The target is a bacterial protein annotated as a predicted transcriptional regulator, possibly one domain of it.

Target sequence: MNDSEFFCLHSDLCKTLANAKRQAILNALRDGEASVSQIVNRTSIPQPTVSQHLATMRAKGVVIARREGAHVLYRVSNPKIIQAFDLITEVMRETLETQARTVEPFAGSEDEDDR

Starting binder sequence: QSAEDRIVFILAMDLIKEMGIPLSPRVIDRLIRRGERMLETASPEEARIIRDHLRYLRRKKAQ

In silico complex, binder last:
């Protein structure tokens, strides 16, 4: 899916992605293609549940499936999906760092200096 | 001038809103600055969505 198609579907994509199990499945696919059994092993989500989520994600264009012999391999349709979750992780980390500096003035943080 | 991808920003902001992710004031200011820079090169469709996100962030800041 190219960026133009991704943008046109982004509202429906957002609703599909706001699910913890689907996010875990996406994370299992971040470094490349995987079969259902590989995703099950990486996420510890039961296979019927993984298969159900993959079917939903494929129908919404979040993942792409291709057949390789007897196996079906899934991949993320657009790496910008993973990049968006990485930005969210950065936002959460920065928020926690701000809270830590506010709550513990005596403990100051190492990021101020080594003291 | 996009060290940062506009589509990535748009999707991340939609998810932050949908999931209720808390934002500190410093993070809000940084996201506002990112969105304002992206408007300089945004298409009309991108700009509409980015302006909506900026409206959200400014409301959170004004709390």
């Amino acid at each position: 899916m190219n960026d133009s198609e991704f943008f046109c579907l982004h509202s429906d994509l957002c609703k599909t992605l706001a699910n913890a199990k689907r996010q875990a499945i996406l994370n299992a696919l971040r470094d490349g293609e995987a079969s259902v059994s590989q995703i099950v092993n990486r996420t510890s989500i039961p296979q019927p549940t993984v298969s159900q989520h993959l079917a939903t994600m494929r129908a919404k264009g979040v993942v792409i499936a291709r057949r390789e012999g007897a196996h079906v391999l899934y991949r993320v349709s657009n790496p910008k999906i993973i990049q968006a979750f990485d930005l969210i992780t950065e936002v959460m980390r920065e928020t926690l760092e701000t809270q830590a500096r506010t709550v513990e003035p005596f403990a100051g943080s190492e990021d101020e200096d080594d003291r | 001038q996009s060290a940062e991808d506009r589509i990535v920003f748009i999707l991340a902001m939609d998810l932050i809103k949908e999931m209720g992710i808390p934002l500190s004031p410093r993070v809000i200011d940084r996201l506002i600055r990112r969105g304002e820079r992206m408007l300089e090169t945004a298409s009309p469709e991108e700009a509409r969505i980015i302006r909506d996100h900026l409206r959200y962030l400014r409301r959170k800041k004004a709390q």

All structures here are computed, and every binding outcome is a prediction drawn from them rather than a measurement.

The first candidate makes the binder edits D5->Q, L15->W and I21->V, and is predicted to bind far more weakly than the starting design. It cannot be placed reliably on the target. In the starting design, D5 forms a salt bridge with target K80, L15 sits among target C14, L17, A18, F85 and I88, and I21 touches target M92. Tryptophan may be too large for the space around L15, though the lost charge and the shorter loop side chain could also matter.

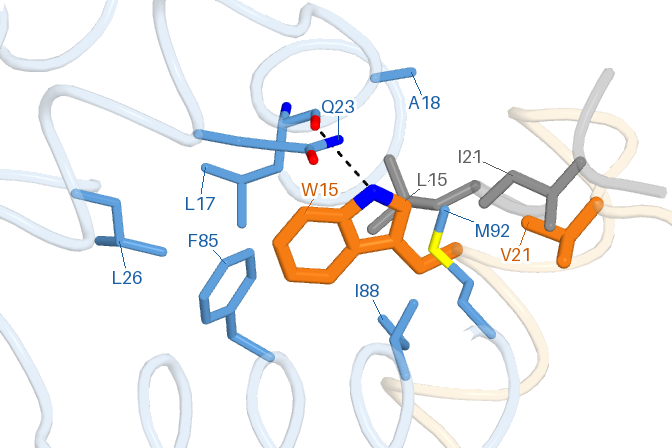
L15->W and I21->V near target L17, F85, I88 and M92, with old side chains in gray, new ones in orange and target residues in blue. Dashes in these pictures mark polar contacts in a single prediction; the text counts only contacts that most of the models share.

With D14->I, L23->F and E46->H, the modelled interface deteriorates sharply, and no dependable complex emerges. Isoleucine cannot make the hydrogen bond that D14 offers target H10. Before the edits, L23 only grazes target V91 and T95, and E46 lies against target F7. The three effects cannot be separated, and the starting design stays.

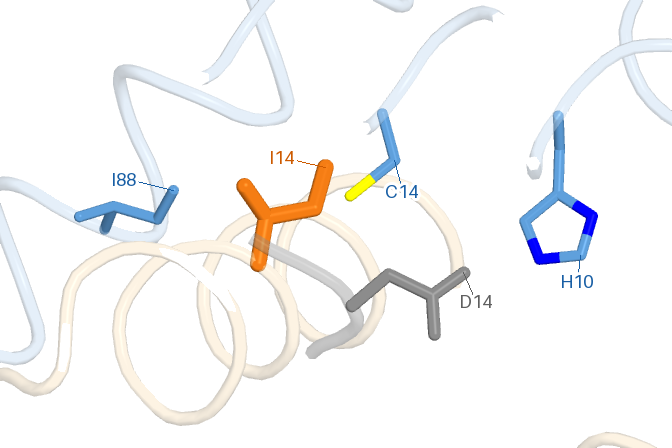
D14->I beside target H10, C14 and I88, with the variant laid onto the earlier design's pose.

Combining E4->D, R37->E and I49->F gives a better predicted binder. In the binder's third helix, I49 touches target F7, whereas F49 reaches both F7 and H10, plausibly because its ring offers these aromatic residues more surface. E4 has no lasting contact, but D4 forms a salt bridge with target K80, despite lying near the like charge of target D3. Position 37 stays off the interface. Either new contact could explain the gain, and all three edits carry forward in the best design so far.

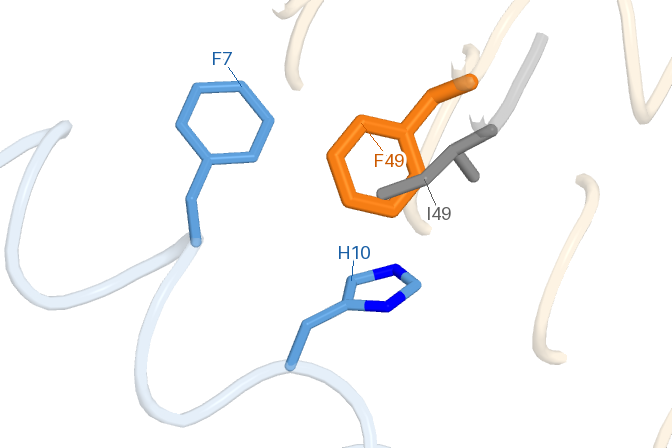
I49->F next to target F7 and H10.

The edits D4->Q, I7->V and A12->E are predicted to impair binding severely. The model finds no convincing placement, so only the old contacts offer clues. Glutamine gives up the charge that pairs with target K80, and valine shortens a side chain that meets target D3, F6, F7 and K80. A12 fits against target A84, L87 and I88, a nonpolar patch likely to suit a charged glutamate poorly.

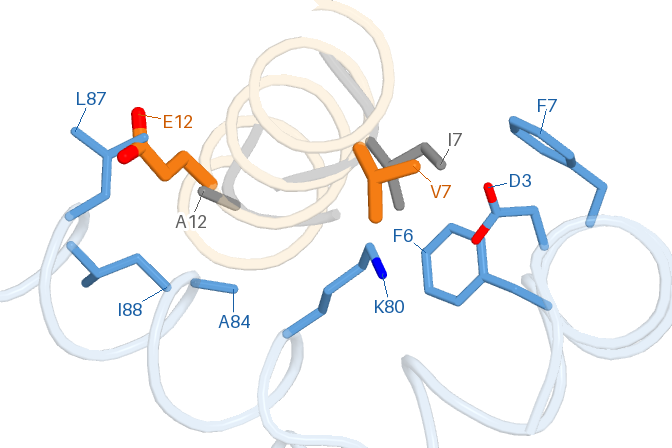
A12->E and I7->V near target F6, F7, A84, L87 and I88, with the variant laid onto the earlier design's pose.

A candidate carrying F9->D, L11->T and V27->F is a much poorer predicted binder than the best design so far, and its position on the target is uncertain. F9 only brushes target L87, but L11 nestles against target F6, I81 and A84, where a short, polar threonine would probably fill the space badly. Phenylalanine might also crowd target V91 and E94, which V27 touches.

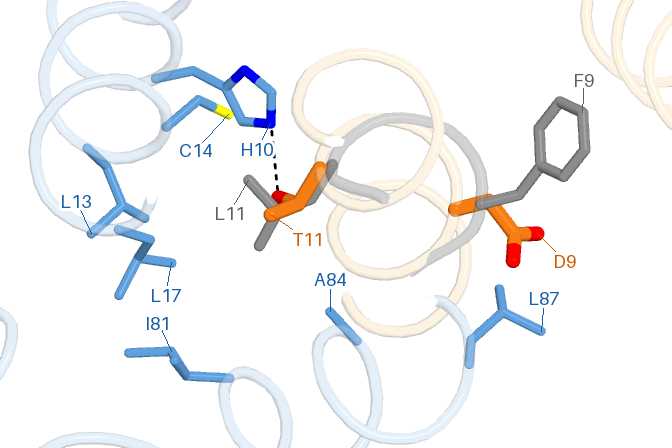
L11->T and F9->D with target L13, L17, I81, A84 and L87.

Changing the binder's second helix with R26->V, R30->Y and L31->M makes the modelled interface deteriorate greatly. Tyrosine loses the salt bridge between R30 and target E94 and finds no stable replacement. L31 rests on target V91, while M31 only skims L87 and V91. Position 26 is marginal to target T98 either way. Together, the losses suggest a looser hold on this target helix.

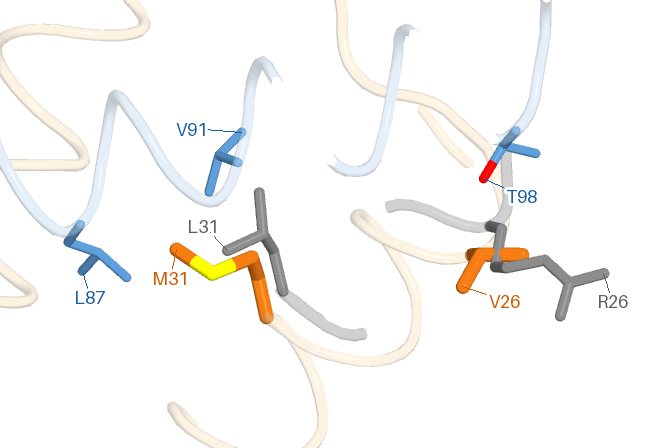
R26->V and L31->M near target L87, V91 and T98.

The pair D14->G and R48->M is predicted to bind more tightly. Glycine gives up the hydrogen bond to target H10 and leaves only faint contact with H10 and C14, while binder E18 gains contact with target K15. Neither residue at position 48 touches the target consistently. The contacts do not clearly explain the gain, although removing a side chain may let the first helix settle closer. Both edits join the best design so far.

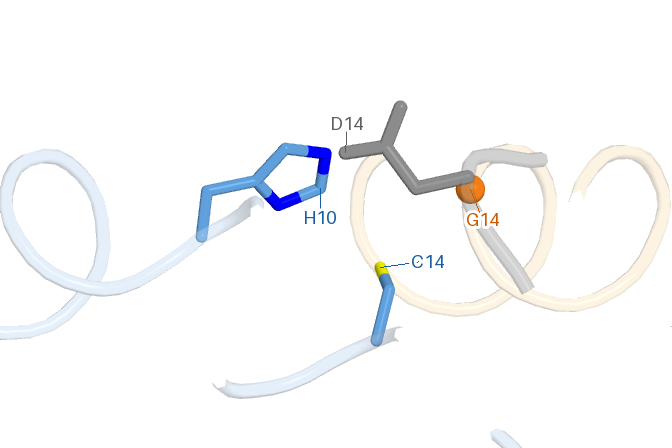
D14->G opposite target H10 and C14.

With G14->H, L23->I and S24->E, the candidate is predicted to bind much more weakly. H14 restores a hydrogen bond to target H10 and lies against H10 and C14. However, binder L11 loses target L17, A12 loses target I88, and E18 loses target K15, which suggests that the first helix has shifted. In the loop, E24 still touches target T95 and T98 but lacks the backbone hydrogen bond that S24 makes to T95. Position 23 remains peripheral. One added hydrogen bond does not appear to make up for these losses.

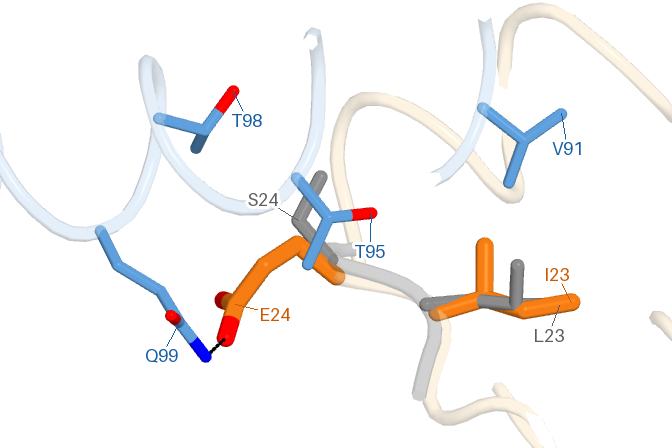
S24->E and L23->I alongside target V91, T95 and T98.

Introducing V8->W, M19->K and E46->Y yields a far poorer predicted binder, without a trustworthy bound arrangement. V8 fits against target K80, Q83 and A84, where tryptophan may not have room. Lysine brings a charge to the spot where M19 meets target A18 and Q23, and tyrosine replaces a contact with target F7. Any of these could contribute.

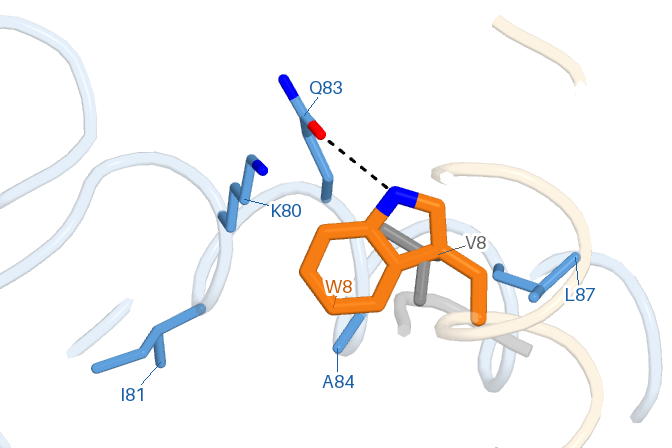
V8->W among target K80, Q83, A84 and L87.

Together, D4->E, L31->R and E45->A are predicted to impair binding. E4 still touches target K80 but loses the salt bridge, so the right charge alone seems insufficient. R31 makes only glancing contact with target V91, which leucine covers, and A45 leaves target F7 and just reaches F6. Binder M48 picks up target D3 and F7, and F49 picks up F6, while binder I7 loses target D3 and F6, and I10 loses F7. The best design so far is unchanged.

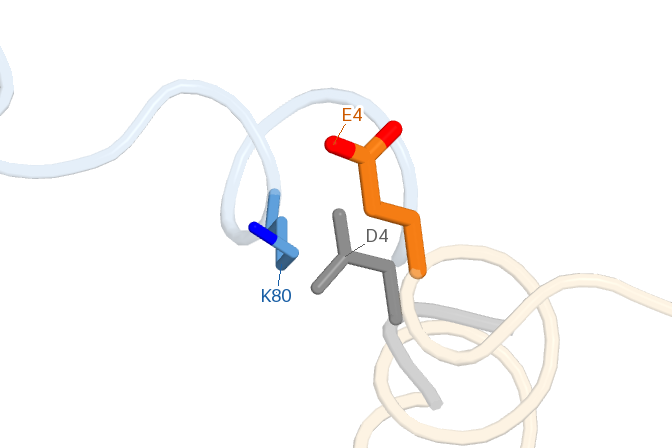
D4->E beside target K80.

The modelled interface deteriorates drastically with G14->W and F49->M, leaving no reliable complex to inspect. Tryptophan puts a large ring where glycine lies close to target H10 and C14, and methionine removes the ring that meets target F7 and H10. Crowding at position 14 would fit the isoleucine and histidine candidates too, but each includes other edits.

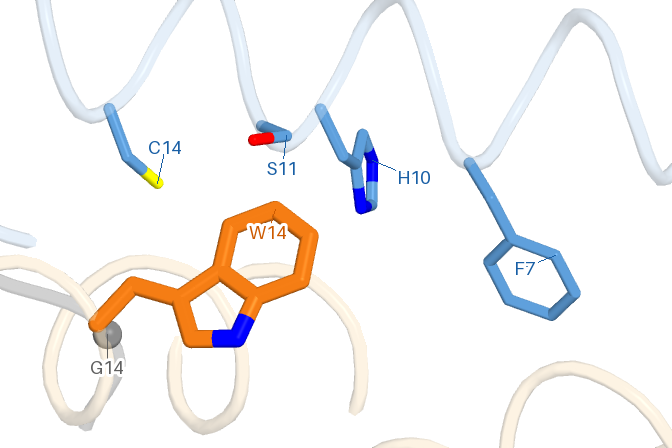
G14->W near target F7, H10, S11 and C14.

A candidate with I16->W, S24->L and F49->N is predicted to bind far more weakly and has no well-defined placement. Tryptophan may overfill the site where I16 meets target I88. Leucine could disturb the loop whose backbone bonds to target T95, and a small, polar asparagine seems a poor substitute for phenylalanine against target F7 and H10.

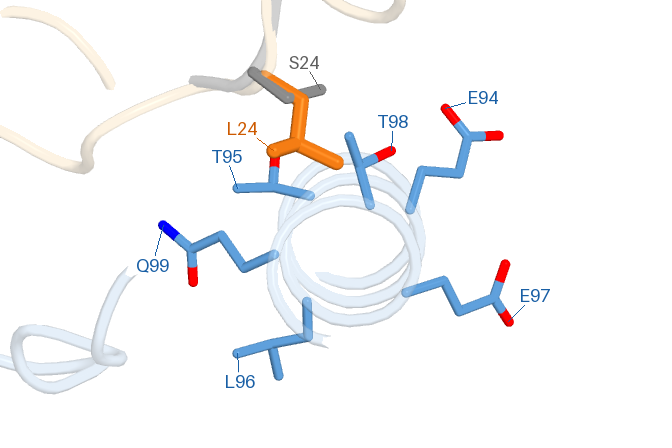
S24->L near target E94, T95 and T98, with the variant laid onto the earlier design's pose.

Making I7->T, V27->I and R34->L produces a much poorer predicted binder. T7 keeps target K80 but loses D3 and F6. I27 keeps target V91 and E94 but loses T95, and L34 drops arginine's slight contact with target L87. Binder E45 and M48 gain contacts around target D3, F6 and F7, yet binder I10, L11 and L31 lose target F7, F6 and V91, respectively. Weaker nonpolar packing on both of the first two helices may account for the result.

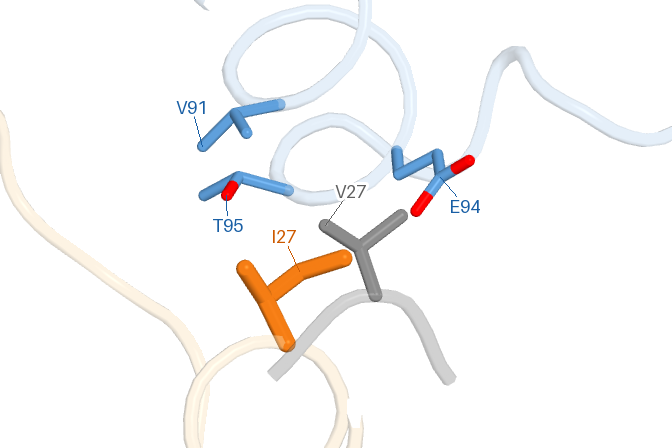
V27->I against target V91, E94 and T95.

The edits V8->E and E46->Y are predicted to impair binding heavily. Of valine's partners, target K80, Q83 and A84, glutamate retains only Q83 and forms no salt bridge with the lysine. Y46 loses target F7. Binder I7 also comes away from target D3, F6 and K80, even as binder E45 and M48 gain contacts with F6. Along with the tryptophan candidate, this suggests a compact nonpolar residue suits position 8, but both candidates also carry E46->Y.

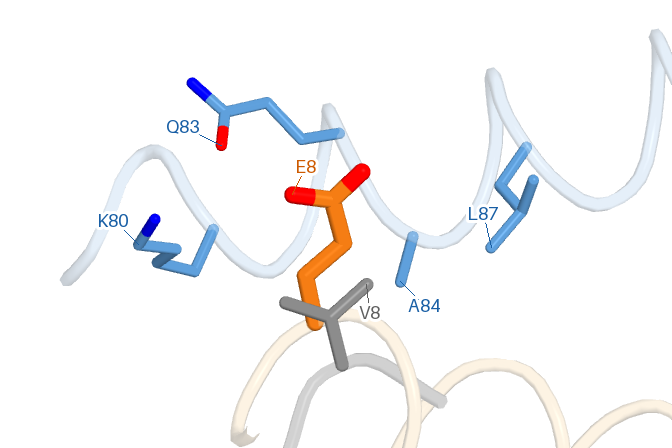
V8->E with target K80, Q83, A84 and L87.

With I16->N, M19->R and L31->Y, the candidate is predicted to bind much more weakly, and the model cannot settle on a complex. The original residues meet the target at I88, at A18 and Q23, and at V91, respectively. Each replacement adds polarity or charge, which probably suits these mostly nonpolar contacts poorly.

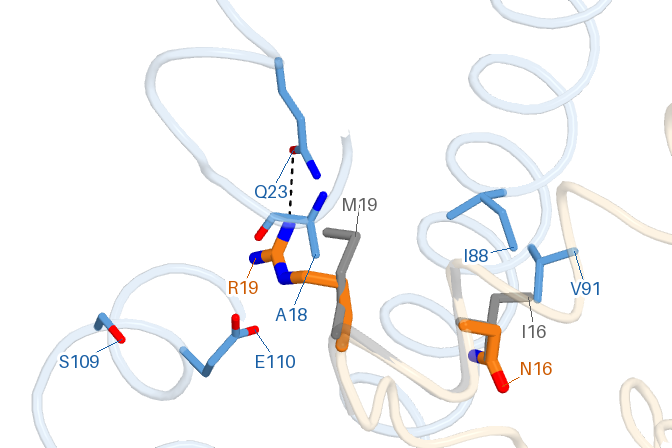
M19->R and I16->N near target A18, Q23, I88 and V91.

The modelled interface improves with L23->M, E45->V and K60->V. M23 lies firmly against target V91, which leucine only grazes, perhaps because the flexible, unbranched side chain reaches it more easily. V45 meets target F6, where E45 meets F7, and position 60 remains off the interface. Binder M48 now touches target D3, F6 and F7, while binder I7 loses D3 and F6, and I10 loses F7. Similar shifts occur in poorer candidates, so they cannot explain the gain alone. All three edits are kept.

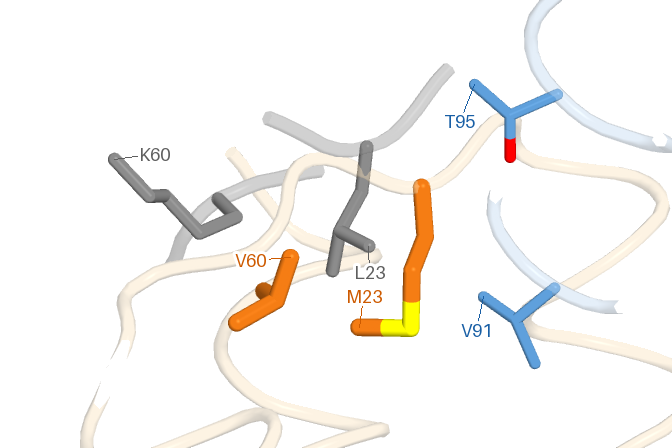
L23->M and K60->V, shown with target V91 and T95.

This is the best design overall, with a confidently modelled interface and far tighter predicted binding than the start. It carries E4->D, D14->G, L23->M, R37->E, E45->V, R48->M, I49->F and K60->V.

Final binder sequence: QSADDRIVFILAMGLIKEMGIPMSPRVIDRLIRRGEEMLETASPVEAMFIRDHLRYLRRVKAQ

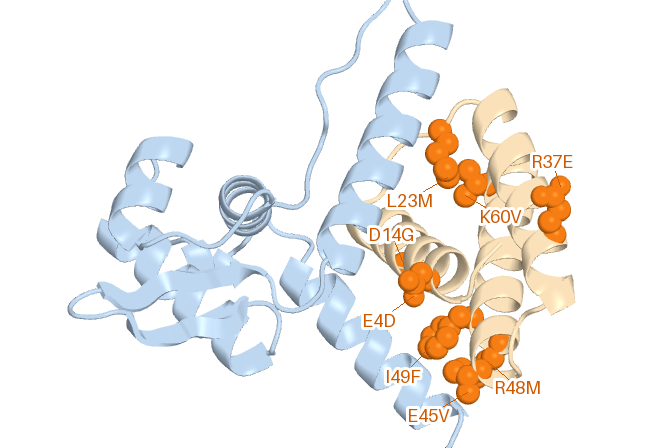
The whole final complex, with the target pale blue, the binder pale orange and side chains that differ from the start as orange spheres.

The predictions favor a first helix that presents closely fitting nonpolar residues. Binder V8, L11, A12, L15 and I16 cover the target surface around L17, A84, F85, L87 and I88, with a small residue at 12 and glycine at 14. Binder I21, M23, V27 and L31 extend that cover over target V91 and M92. On the third helix, the favored set is V45, M48 and an aromatic F49, facing target F6, F7 and H10. The preferred polar contacts are binder D4 with target K80, R30 with target E94, and the S24 backbone with target T95.

The predictions argue against large rings at binder positions 8 and 14 to 16, charged or polar residues at 7, 8, 11, 12 and 16, charge at 19 or 31, and loss of those polar contacts. Because every candidate combines edits, these preferences are inferred from patterns rather than established one residue at a time.